Scientist: The target is a HIT domain-containing protein from Bradyrhizobium: MIDCPFCKIVSGEIASAKVYEDEEHLAFLDIRPQSPGHTLIIPKKHQRWVWDVPNVGAYFEVVRTVARAMQKAFCEEIHSRIMGEEVPHAHIWLYPAPGRAKGDPRDFERNAKAIRDALEPQ

The starting minibinder is: GPKYTEREFKRFEREKLQYLYELYADLSEARFTGEASEEELEERRRKIRSMERDLREFRRTYAEEVAQ

Structure prediction before any mutation:
Amino acid sequence: MIDCPFCKIVSGEIASAKVYEDEEHLAFLDIRPQSPGHTLIIPKKHQRWVWDVPNVGAYFEVVRTVARAMQKAFCEEIHSRIMGEEVPHAHIWLYPAPGRAKGDPRDFERNAKAIRDALEPQ
Amino acid sequence: GPKYTEREFKRFEREKLQYLYELYADLSEARFTGEASEEELEERRRKIRSMERDLREFRRTYAEEVAQ
């Protein structure tokens, strides 16, 4: 928790290119993206594994919401992985199929804006 | 008195946190691509642990100096 970089992203101590936020969840771009728009979706409260997240259904609804926006923004199939080994804070990767989506994966502001602009209204 | 002002300490602390985040992200990328050997991955993990220890010691030293 104290040394968790994702907790520091939630607090604002570490900067991030955010694409979605609600009271319990945050989505932001990976700083080592596999493709344009590669996004991490995390619970704000520190949980070790995705499977520990309370109301995991709500978490997956956020994942679906962001994935739909990414489909619109990048026009490619969206891949996903459940992660937790390197940073011990529950996170889910979403990324357009590598090598297919056009654009620079490291153009974070353009890519984040494209996702945000494609989000469905709440 | 402390070696650093509070503003200097917080700046250096944020820089160390940012570097750690980059090391974690590099490890995740290396693992995903499959290009690094297990030995190379473990070396990266050792570097991360070393930097985590450096950050903890940096915070501890500052806290002790402020208390004096």
């Amino acid at each position: 928790m104290i040394d968790c970089p994702f907790c520091k992203i939630v607090s604002g101590e570490i900067a991030s290119a955010k694409v979605y936020e609600d009271e319990e969840h945050l989505a932001f771009l990976d700083i080592r993206p596999q493709s344009p728009g590669h996004t991490l979706i995390i619970p704000k409260k520190h949980q070790r594994w995705v499977w520990d997240v309370p109301n995991v259904g709500a978490y997956f609804e956020v994942v679906r919401t962001v994935a739909r926006a990414m489909q619109k923004a990048f026009c490619e199939e969206i891949h996903s992985r459940i992660m937790g080994e390197e940073v011990p804070h529950a996170h889910i990767w979403l990324y357009p199929a590598p090598g297919r989506a056009k654009g620079d994966p490291r153009d974070f502001e353009r890519n984040a804006k494209a996702i945000r602009d494609a989000l469905e209204p709440q | 008195g402390p070696k650093y002002t509070e503003r200097e300490f917080k700046r250096f602390e944020r820089e160390k946190l940012q570097y750690l985040y980059e090391l974690y992200a590099d490890l995740s990328e290396a693992r995903f691509t499959g290009e690094a050997s297990e030995e190379e991955l473990e070396e990266r993990r050792r570097k991360i642990r070393s930097m985590e220890r450096d950050l903890r010691e940096f915070r501890r030293t500052y806290a002790e100096e402020v208390a004096q």

Colleague: All structures and binding outcomes here are computed predictions, not measurements.

Scientist: The first design is A25L+L55R. Binder A25, in helix 1, rests against target I31 and R32, while L55, in helix 2, grazes target D3. What happens?

Colleague: Computed binding goes down, so the starting binder remains the reference. L25 keeps the same neighbours, and R55 forms a salt bridge with D3. Leucine may be too bulky there, but the mutations aren't separated.

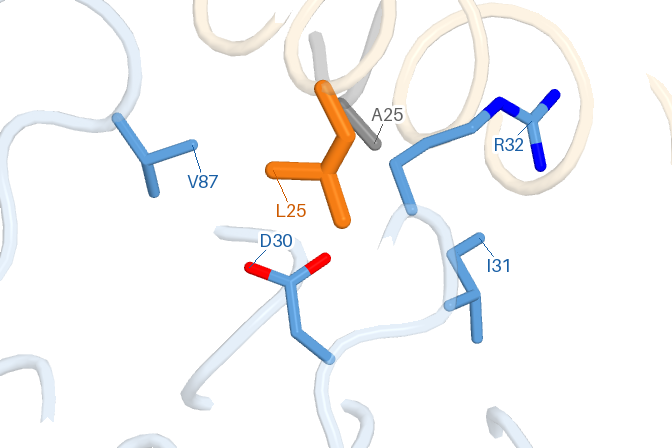
A25L near target D30, I31, R32 and V87, with the old side chain gray, the new orange and target residues blue. Here and below, any dashes link polar atoms that lie close in one sampled model; a bond that most other predictions lack is treated as absent in the text.

Scientist: What about R31K, in helix 1? The arginine forms salt bridges with target E85 and E86.

Colleague: Computed binding goes up, and this becomes the reference. Lysine keeps both bridges to the acidic loop, so the contacts don't explain the gain.

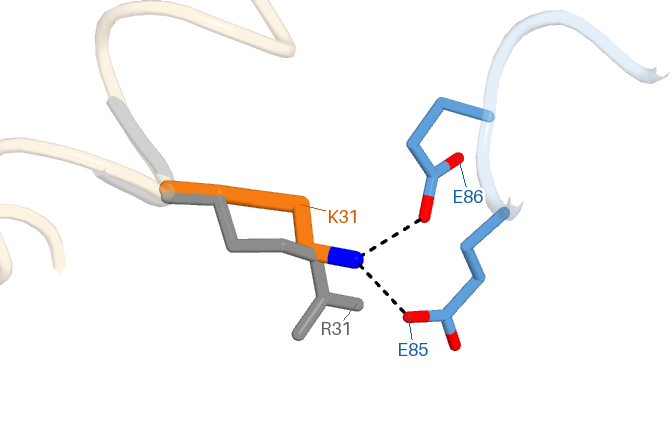
R31K beside target E85 and E86.

Scientist: Binder S28, on the same helix, only brushes target E86 and W93. What does S28E do?

Colleague: It raises computed binding and joins R31K in the reference. Glutamate lies against E86 and hydrogen-bonds to target H91, probably reaching a partner too distant for serine.

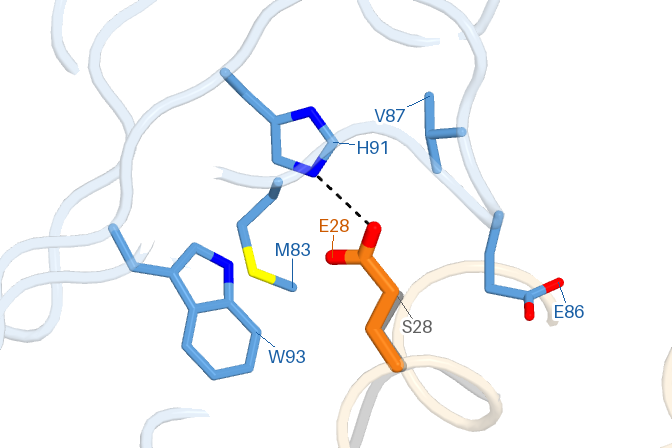
S28E among target M83, E86, V87, H91 and W93.

Scientist: And D26A, which removes a salt bridge from helix 1 to target R32?

Colleague: Computed binding holds about level, and the reference keeps D26. Alanine hardly reaches R32, but binder E29 takes over the bridge, which may compensate.

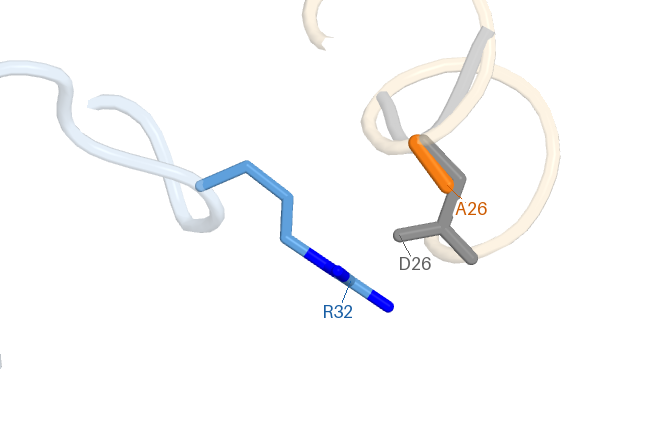
D26A beside target R32.

Scientist: Next is Y21V+E28F. Binder Y21, in helix 1, nestles among target P5, I9, I14 and I31, while E28 meets target E86 and H91.

Colleague: Computed binding falls sharply, and no reliable bound arrangement emerges. Valine may underfill the hydrophobic patch, and phenylalanine cannot make glutamate's hydrogen bond. Either could be responsible.

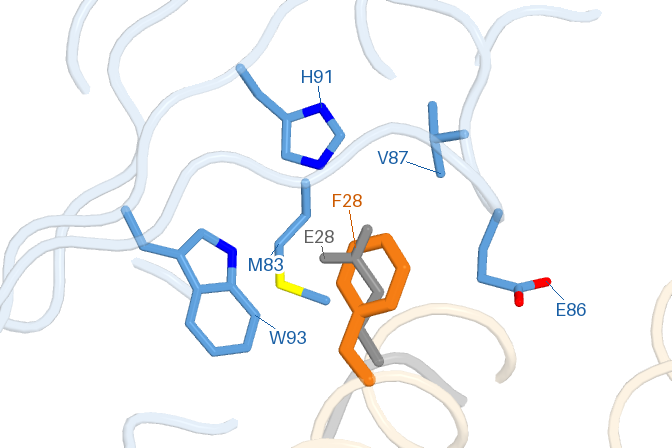
E28F with target M83, E86, V87, H91 and W93.

Scientist: How does Y24I fare? This helix 1 tyrosine lies against target P5, E86 and V87.

Colleague: Computed binding goes far down. Isoleucine only skims those residues, although binder E28 gains contact with target W93. The shorter, branched side chain probably cannot cover the surface the ring does.

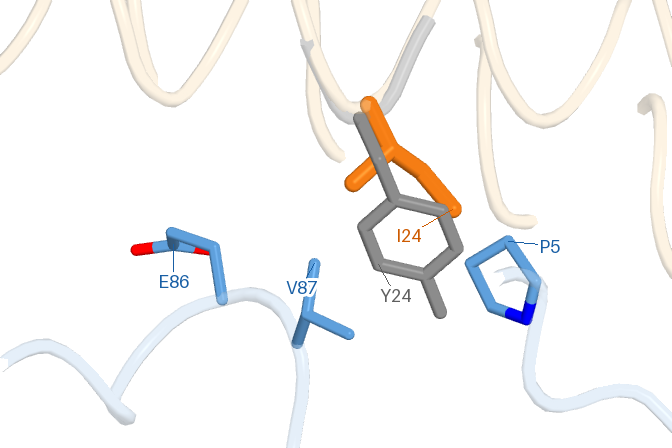
Y24I beside target P5, E86 and V87.

Scientist: E28R reverses the charge that sits against target E86 and H91. What follows?

Colleague: A large drop in computed binding. Arginine bridges to target D30 and touches E86 and W93, but the H91 hydrogen bond disappears, as does the salt bridge from binder R45 to E86. Those losses may outweigh the gains.

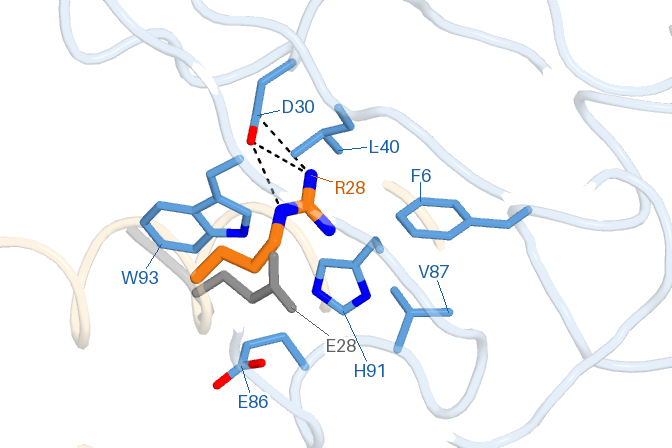
E28R among target F6, D30, E86, H91 and W93.

Scientist: Consider E29H+R56K. Binder E29, in helix 1, leans on target R32, and R56, in helix 2, just reaches target D3.

Colleague: Computed binding is essentially unchanged, so neither is kept. H29 retains R32 and hydrogen-bonds to target Q34, while K56 meets target I2. These loop contacts seem to offer little net benefit.

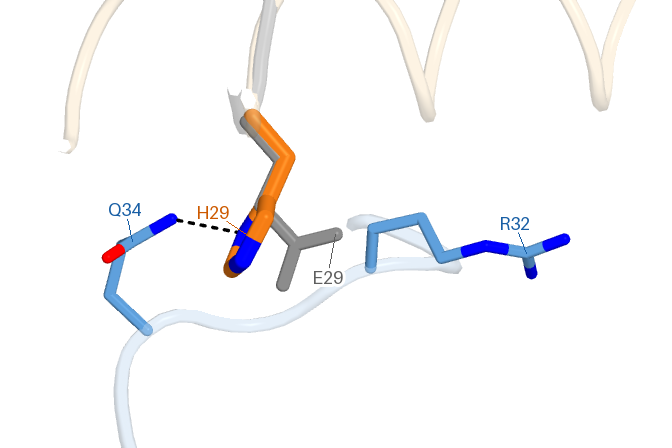
E29H beside target R32 and Q34.

Scientist: What of L27K+T33Y, both in helix 1? L27 contacts target E86, and T33 grazes target Q34.

Colleague: Computed binding drops steeply. K27 bridges to E86, and Y33 touches target Q34 and W93 and hydrogen-bonds to Y95. However, binder F32 loses Q34 and Y95, and binder Y24 loses E86. The new side chains may displace more useful contacts.

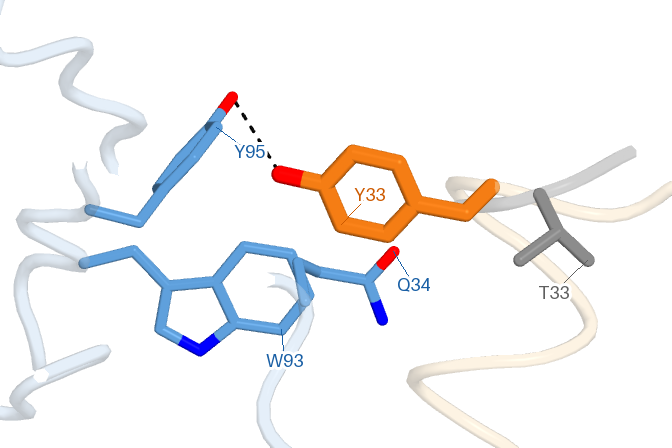
T33Y near target Q34, W93 and Y95.

Scientist: Binder F32 itself sits against target Q34, R81, W93 and Y95. What happens with F32L?

Colleague: Computed binding goes down. Leucine holds R81 and W93 but loses the others, suggesting that this partly aromatic surface suits a broad ring.

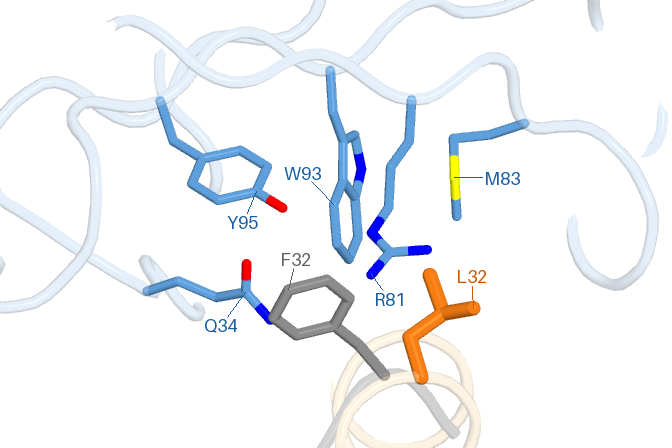
F32L among target Q34, R81, M83, W93 and Y95.

Scientist: And E28W, replacing the glutamate beside target E86 and H91?

Colleague: That sends computed binding far down. Tryptophan touches target F6, E86 and V87, but the H91 bond goes, and binder Y24 loses E86. Bulk appears to be a poor substitute for that polar contact.

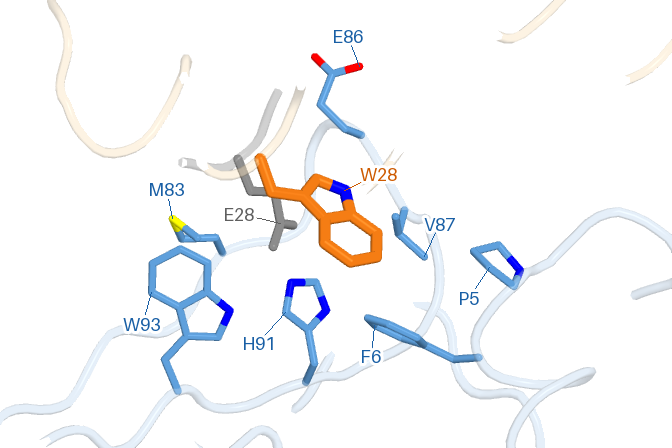
E28W among target F6, E86, V87, H91 and W93.

Scientist: E29Y+R45D changes a residue touching target R32 and a helix 2 residue bridging to target E86. How does it compare?

Colleague: Computed binding is much lower. Y29 touches target R32 and Q34, while D45 has no stable target contact. Binder K31 loses its bridge to target E85, and binder Y24 loses E86. The acidic loop may repel aspartate, though tyrosine could also contribute.

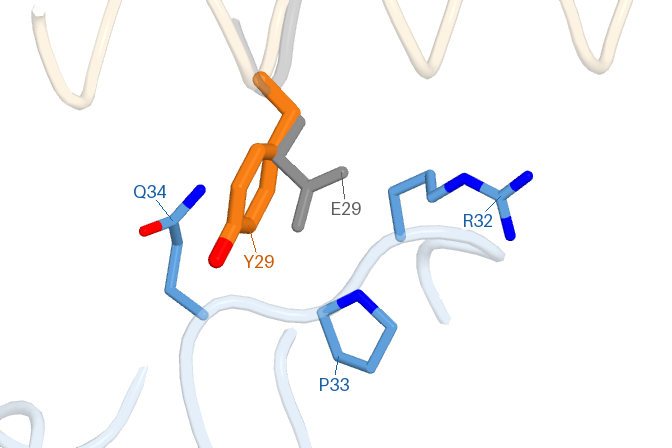
E29Y beside target R32, P33 and Q34.

Scientist: Binder L20, in helix 1, has no consistent target contact. What about L20H?

Colleague: Computed binding barely moves, and the reference stands. Histidine reaches target D3, apparently to little effect.

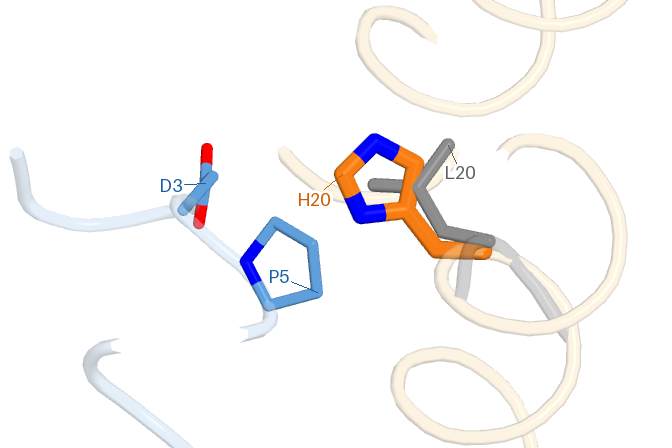
L20H near target D3 and P5.

Scientist: And L55K alone, where the leucine grazes target D3?

Colleague: Computed binding stays about the same, so L55 remains. Lysine forms a salt bridge with D3, perhaps too exposed to water to add much. This hints that A25L causes the decline in A25L+L55R, though lysine isn't arginine.

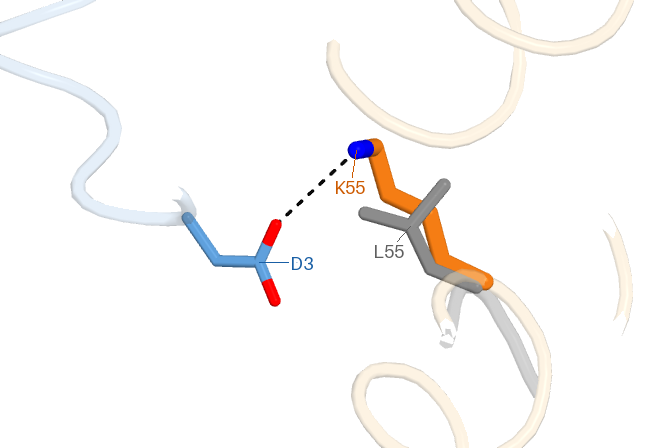
L55K beside target D3.

Scientist: How about E28F+E29Q? Binder E28 contacts target E86 and H91, and E29 contacts target R32.

Colleague: Computed binding goes down a long way. Q29 keeps R32, while F28 meets target E86, V87 and W93 without bonding to H91. That loss is the likelier cause, given the other replacements of E28.

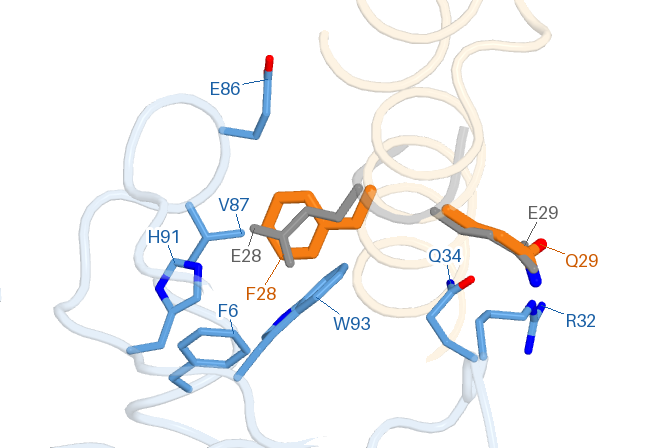
E28F+E29Q with target R32, Q34, E86, V87, H91 and W93.

Scientist: What does L27A+T33K do? Binder L27 rests on target E86, and T33 brushes target Q34.

Colleague: Computed binding goes up, making this the reference. A27 and K33 only graze those same partners, and binder A25 loses target R32. Binder E28, however, now contacts target M83 and W93 and hydrogen-bonds to W93. The helix may settle more favorably, but neither mutation can be credited alone.

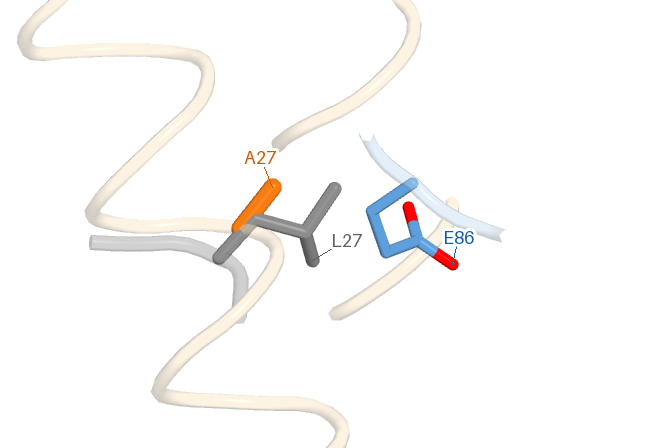
L27A beside target E86.

Scientist: Which design is best overall?

Colleague: L27A+S28E+R31K+T33K, with computed binding far above the start and a confidently predicted interface: GPKYTEREFKRFEREKLQYLYELYADAEEAKFKGEASEEELEERRRKIRSMERDLREFRRTYAEEVAQ

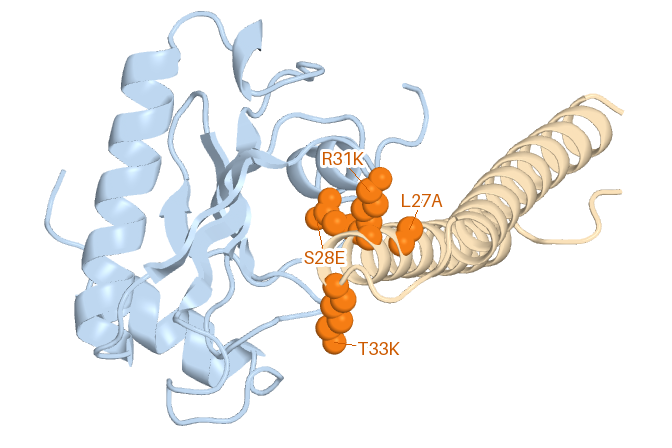
The final complex, with the target pale blue, the binder pale orange and mutated side chains as orange spheres.

Scientist: So what does this target want from a binder?

Colleague: The predictions favor glutamate at binder position 28, hydrogen-bonding to target H91 and W93 despite the like charge of nearby D30. Around it they favor aromatic rings: Y24 against target P5, E86 and V87, and F32 against target Q34, R81 and W93. Binder Y21 covers the target's hydrophobic patch, flanked by L17 and a small A25, though none of these is changed alone.

They also favor positive charge facing target E85 and E86, with lysine over arginine at binder position 31, and probably R45 retained. Binder A27 and K33 are favored as a pair.

Designs with arginine or an aromatic at 28, a smaller aliphatic at 24 or 32, or L27K+T33Y all lose computed binding, so those are the changes to avoid. Extra contacts with target I2 and D3 bring no clear predicted gain.